# Fitting a nanobody to an EthD domain

The nanobody covers a mixed surface on its target, an EthD domain-containing protein: a helix with exposed leucines and small residues, a neighbouring strand, and the proline-containing loop that joins them.

Target sequence: MTNAIMVVKTNPVGGREDEFNAWYSGQHVPEILRVPGFVGARRYVALDQPVDDGGDAGFRYVAIYEIEGPVPDALAALGAAGIEPSPAMDERTSVAVYTTFPPKP

Starting nanobody: QVQLVESGGGLVRPGGSLRLSCAASGSGRPIFVMGWYRQAPGKQRELVARIILDVSTDYADSVKGRFTISRDNAKNAVYLQMNSLKPEDTAVYYCNAQLLFDLKPEYWGQGTQVTVSS

All structures and binding effects here are computed, and would need experiments to confirm them. Numbering runs sequentially along each chain and follows no antibody scheme.

In the starting model, binder F32 in CDR1 and I52, V55 and S56 in CDR2 lie along the helix, around target L75. Binder R29 and P30 meet the loop and strand. In CDR3, L100 touches target L78 and V95, F101 reaches target H28, I32 and I83, and L103 rests on target P85. Each variant is made from, and compared with, the best design so far, called the template.

## Variant 1

With L to Q at position 53 and L to S at position 100, predicted binding worsens sharply. In the template, L53 only grazes target V95 and V97, while L100 bridges target L78 and V95. The variant has no reliable pose, but replacing both leucines with polar residues plausibly gives up hydrophobic burial.

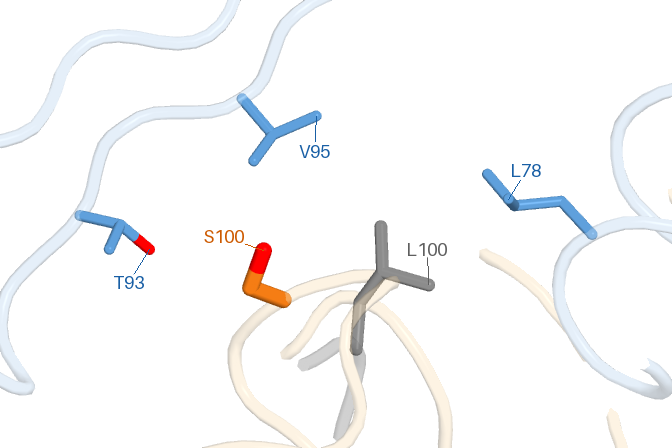
L to S at position 100, with the old side chain gray, the new one orange, and target L78, T93 and V95 blue. Each close-up shows one of several predicted models, with close polar atoms joined by dashes; a bond that most other predictions lack is treated as absent in the text.

## Variant 2

When I to V at position 52 and L to V at position 100 enter the template, predicted binding declines. Binder I52 normally sits on target L75 and A76. Each edit removes a carbon, so the valines may fall short of the helix, though the model is too uncertain to show it.

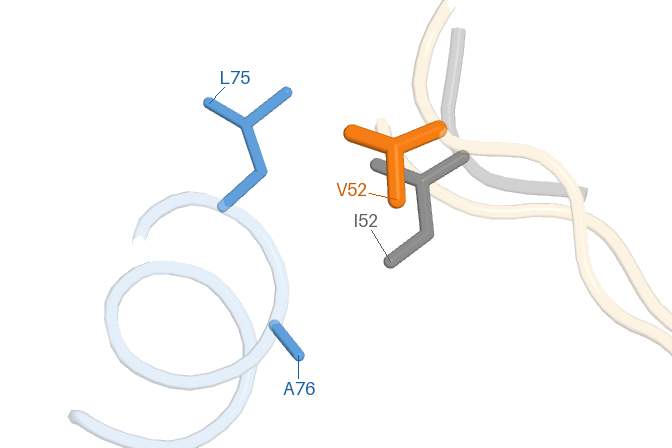
I to V at position 52, beside target L75 and A76.

## Variant 3

Predicted affinity for the variant with L to Y at position 53 and S to A at position 56 goes down. One edit adds a ring near target V95 and V97, and the other removes a hydroxyl beside target P72. Without a dependable structure, the cause stays open.

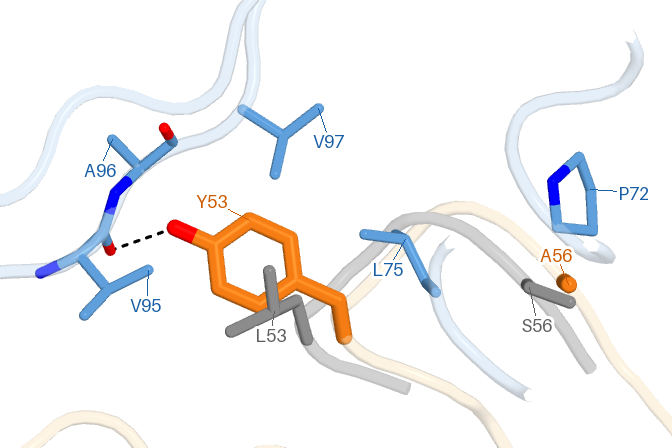
L to Y at position 53 and S to A at position 56, with target P72, L75, V95 and V97.

## Variant 4

After R to W at position 29 and F to Y at position 32, computed affinity is reduced. The template's R29 lies against target P85 and E91 and hydrogen-bonds to the E91 backbone, while its F32 covers target L75 and G79. Neither new ring is placed with confidence, and either edit could be responsible.

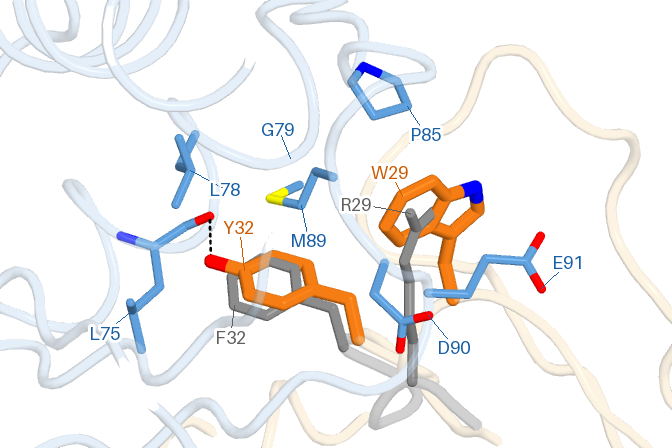
R to W at position 29 and F to Y at position 32, with target L75, G79, P85 and E91.

## Variant 5

On its own, R to L at position 29 has an unfavorable predicted effect. No clear pose emerges, but the loss belongs to this position. Arginine's reach and polar tip probably suit the loop around target E91 better than a short hydrocarbon does.

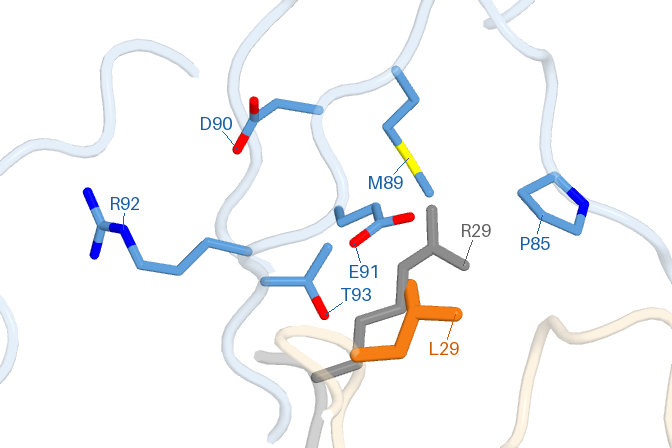
R to L at position 29, near target P85, D90, E91 and T93.

## Variant 6

F to Y at position 101 yields a binder expected to grip less firmly than the template. The only addition is a hydroxyl on the ring that sits among target H28, I32 and I83. Its placement is uncertain, but it may crowd this site or be buried without a hydrogen-bond partner.

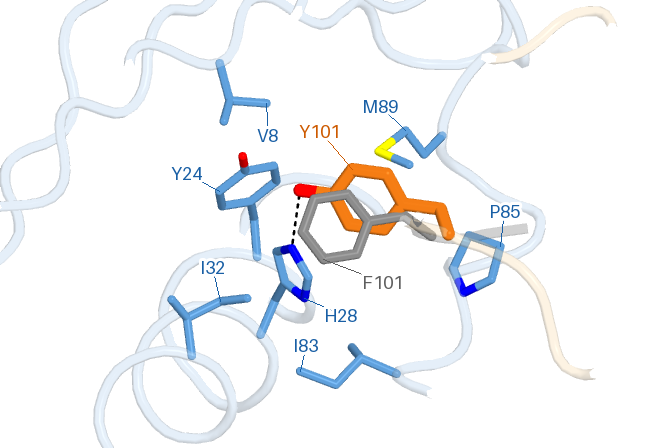
F to Y at position 101, among target H28, I32, I83 and P85.

## Variant 7

Modelled binding with F to L at position 32 and L to E at position 53 worsens greatly, leaving no trustworthy pose. The binder loses its ring over target L75 and G79 and gains a charge near target V95 and V97. Both could hurt, since leucine covers less surface and valines cannot solvate a carboxylate.

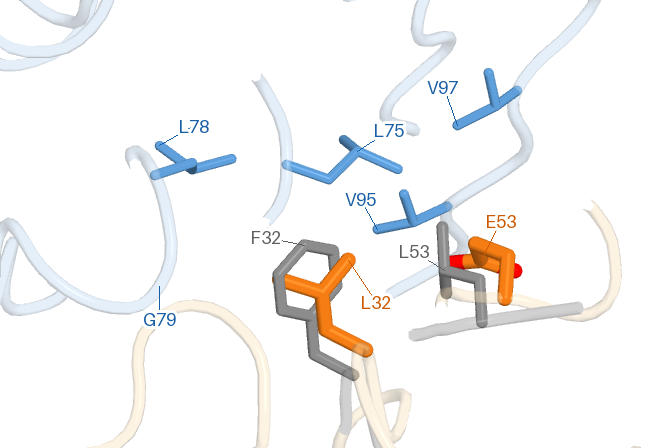
F to L at position 32 and L to E at position 53, with target L75, G79, V95 and V97.

## Variant 8

When F to S at position 32 and D to E at position 102 are introduced, predicted binding declines steeply. Binder D102 merely brushes target I83 and P85, and glutamate keeps its charge. Losing the ring against the helix is therefore the likelier cause, though no reliable model confirms it.

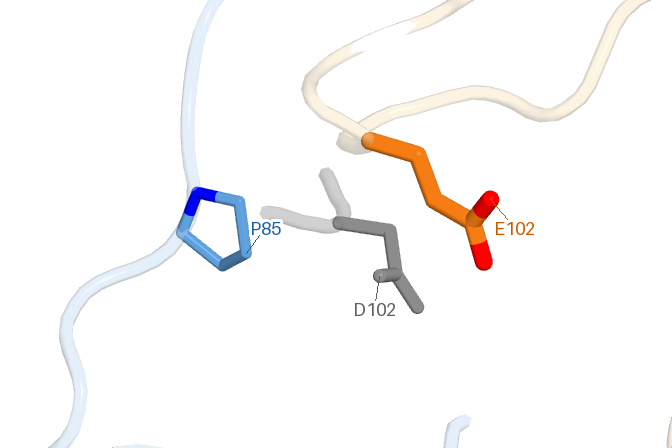
D to E at position 102, beside target P85.

## Variant 9

Predicted affinity with L to A at position 53 and L to V at position 100 goes far down. Both edits shorten side chains facing target V95. The complex is poorly defined, but thinner hydrophobic cover on the strand would fit both this result and variant 1.

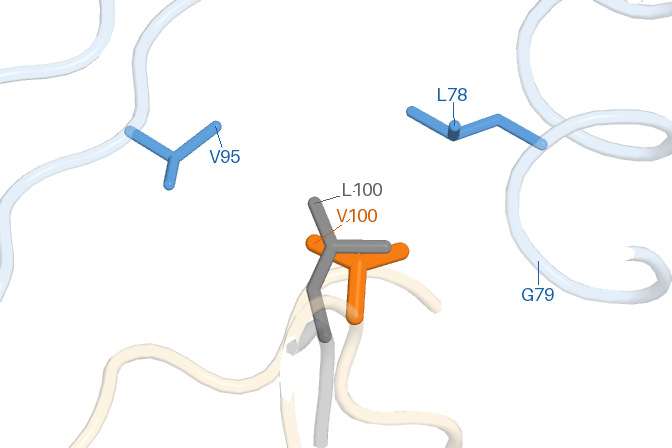
L to V at position 100, with target L78, G79 and V95.

## Variant 10

After F to Y at position 32 and S to A at position 56, computed affinity is improved. Binder Y32 keeps the ring's contacts with target L75 and G79 and adds a hydrogen bond to the L75 backbone. Binder A56 still rests on target P72, whose nonpolar ring suits a methyl group.

The hydrogen bond is an attractive explanation, but neither edit is isolated. Each appeared in a losing pair, which now casts suspicion on Y53 in variant 3 and W29 in variant 4. Y32 and A56 pass into the template.

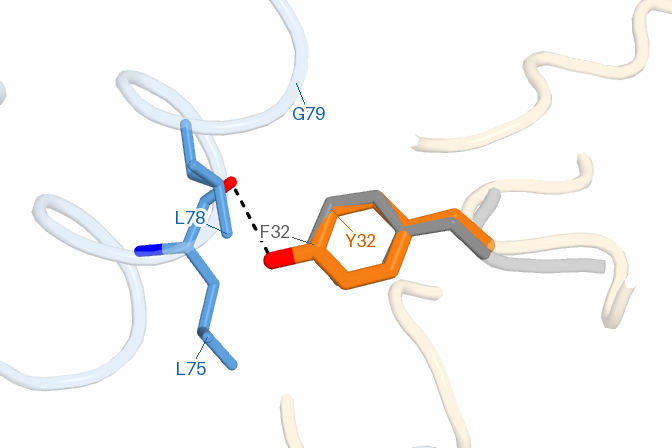
F to Y at position 32, against target L75, L78 and G79.

## Variant 11

R to F at position 29 with D to M at position 102 has a strongly unfavorable predicted effect. Two charged binder residues turn hydrophobic, and no convincing pose remains. Removing the arginine from target E91 may contribute, as variant 5 suggests.

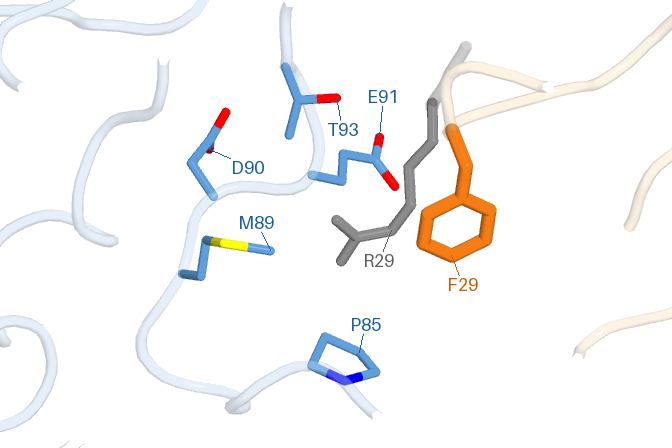
R to F at position 29, laid onto the template's pose, near target P85, E91 and T93.

## Variant 12

Y to I at position 32 and L to F at position 100 yield a binder expected to grip far less firmly. Isoleucine cannot reproduce tyrosine's hydrogen bond to target L75, or its flat face. With the pose unresolved, the effect of phenylalanine near target L78 cannot be separated from that loss.

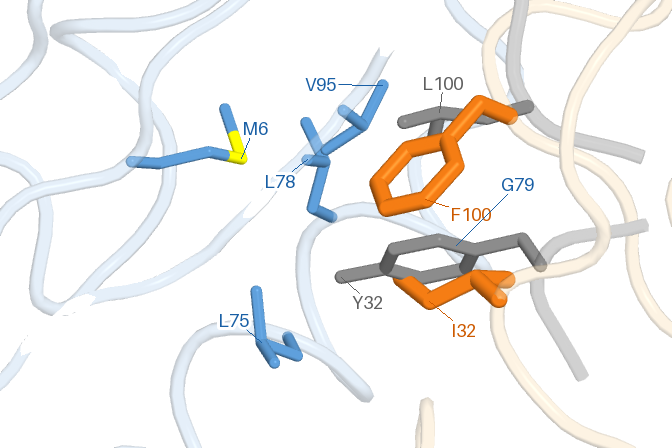
Y to I at position 32 and L to F at position 100, with target L75, L78, G79 and V95.

## Variant 13

Predicted binding with P to A at position 30 improves. In the current template, the proline only skims target T93 and V95. Alanine settles against target S94 and makes a main-chain hydrogen bond with the target T93 backbone. Replacing proline frees an amide hydrogen and relaxes the backbone, which probably helps CDR1 align with the target chain.

Elsewhere, binder Q98 gains a hydrogen bond to the target G79 backbone, and binder F101 picks up target P85. A30 joins the template.

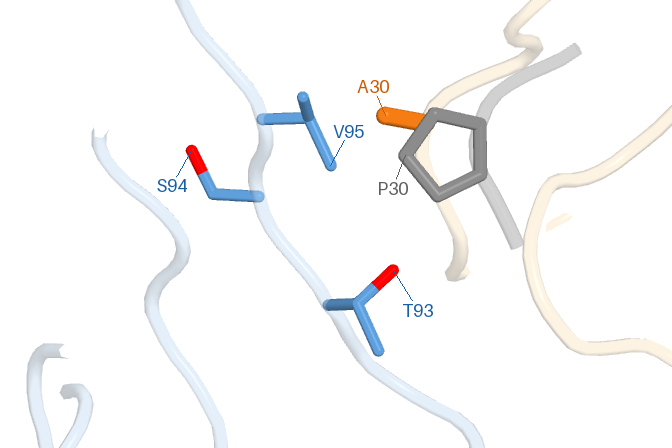
P to A at position 30, alongside target T93, S94 and V95.

## Variant 14

When F to L at position 101 is introduced, modelled binding declines. Leucine keeps target H28, I83 and P85, but trades target I32 for M89, and binder R29 loses its hydrogen bond to the target E91 backbone. Hydrophobicity alone seems insufficient here, and the ring's shape probably matters.

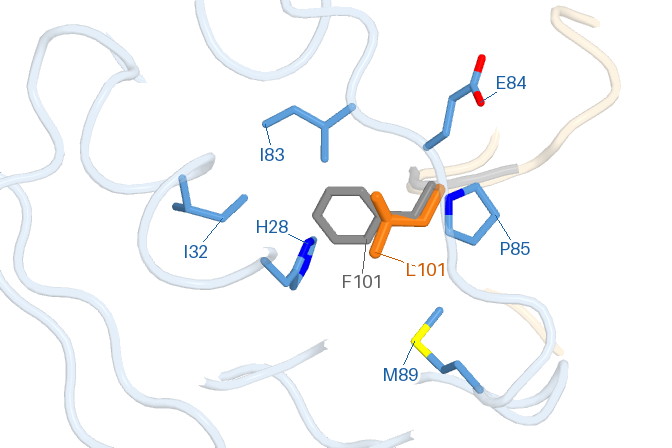
F to L at position 101, among target H28, I32, I83, P85 and M89.

## Variant 15

Predicted affinity with I to M at position 52 and F to M at position 101 drops a long way. Flexible chains replace a branched residue on target L75 and A76 and a rigid ring beside target H28. They may cost more to order and fit less snugly, though neither can be located reliably.

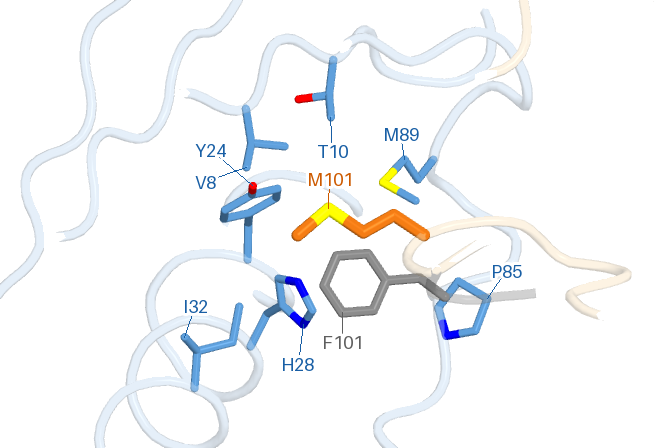
F to M at position 101, with target H28, I32, P85 and M89.

## Variant 16

After R to F at position 29 and F to W at position 101, computed affinity is greatly reduced, with no settled pose. The arginine's contacts with target E91 and T93 are given up, and tryptophan may be too large for the site beside target H28 and I83. Either could contribute.

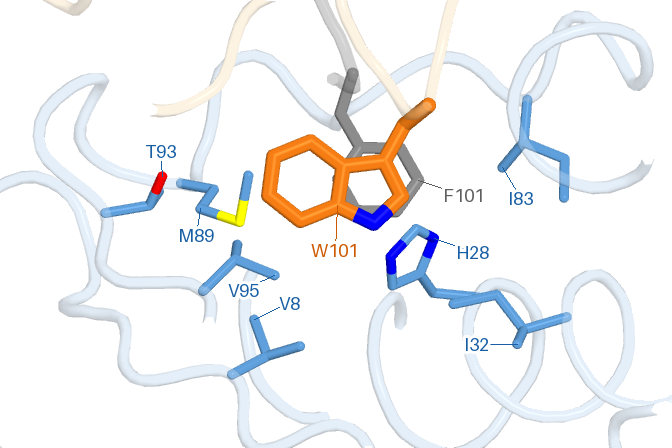
F to W at position 101, with target H28, I32, I83 and M89.

## Variant 17

G to Y at position 28 is predicted to be unfavorable. Glycine hardly reaches target R92 and T93, whereas tyrosine lies against R92, and binder R29 gains a salt bridge to target E91. However, binder R29 and Q98 lose their hydrogen bonds to the target backbone at E91 and G79, which apparently outweighs the gains.

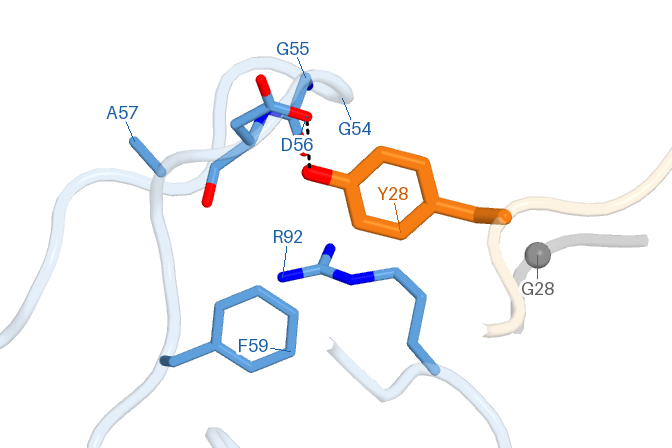
G to Y at position 28, near target G54, D56, F59 and R92.

## Variant 18

G to R at position 28 and L to W at position 100 yield a binder expected to grip far more firmly. Binder W100 keeps leucine's contacts with target L78 and V95 and extends to target M6, V8 and T93, suggesting that the indole fills hydrophobic space that leucine left open.

Binder R28 forms a salt bridge with target D52 and a main-chain hydrogen bond with the target T93 backbone. It also lies against target R92, despite their like charges. Binder A30 gains contact with target T93, and binder L103 with target P87. Binder R29 loses its earlier hydrogen bond to target E91, although the resulting model links their main chains. Both edits are kept, and their shares of the gain cannot be separated.

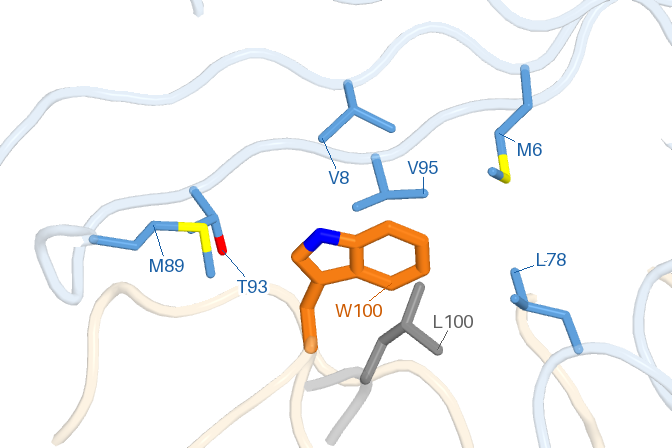
L to W at position 100, among target M6, V8, L78, T93 and V95.

## The final design and what the target favors

Variant 18 is the best design overall, with predicted binding far better than the start. It carries R28, A30, Y32, A56 and W100.

Final nanobody: QVQLVESGGGLVRPGGSLRLSCAASGSRRAIYVMGWYRQAPGKQRELVARIILDVATDYADSVKGRFTISRDNAKNAVYLQMNSLKPEDTAVYYCNAQLWFDLKPEYWGQGTQVTVSS

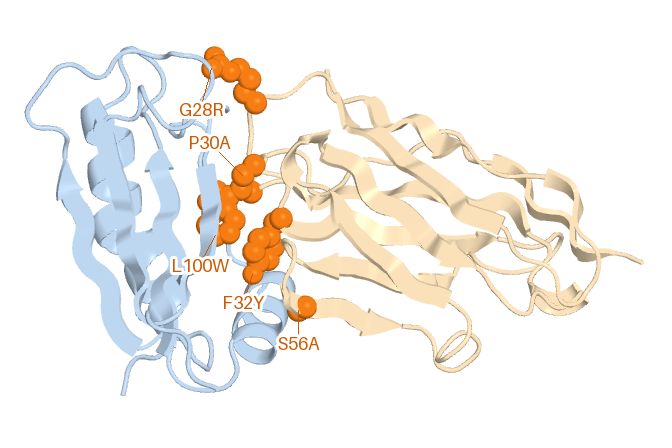
The whole final complex, with the target pale blue, the binder pale orange, and side chains that differ from the start as orange spheres.

The predictions favor an interface built on aromatic binder residues: tryptophan at 100 spanning helix and strands, phenylalanine at 101 beside target H28 and I83, and tyrosine at 32 bonded to the target L75 backbone. Binder I52, L53, V55 and A56 extend the nonpolar cover, and L103 lies over the loop prolines. In CDR1, they favor arginine at 28 near target D52, arginine at 29 against target E91, and alanine at 30, whose backbone can pair with target T93.

Single edits argue against tyrosine at 28, leucine at 29, proline at 30, and tyrosine or leucine at 101. Paired edits add less certain warnings against removing the ring at 32, shrinking 100, putting aromatics at 29, or replacing binder I52 and L53. In these models, the target rewards hydrophobic side chains matched in shape to each site, supported by hydrogen bonds to its exposed backbone.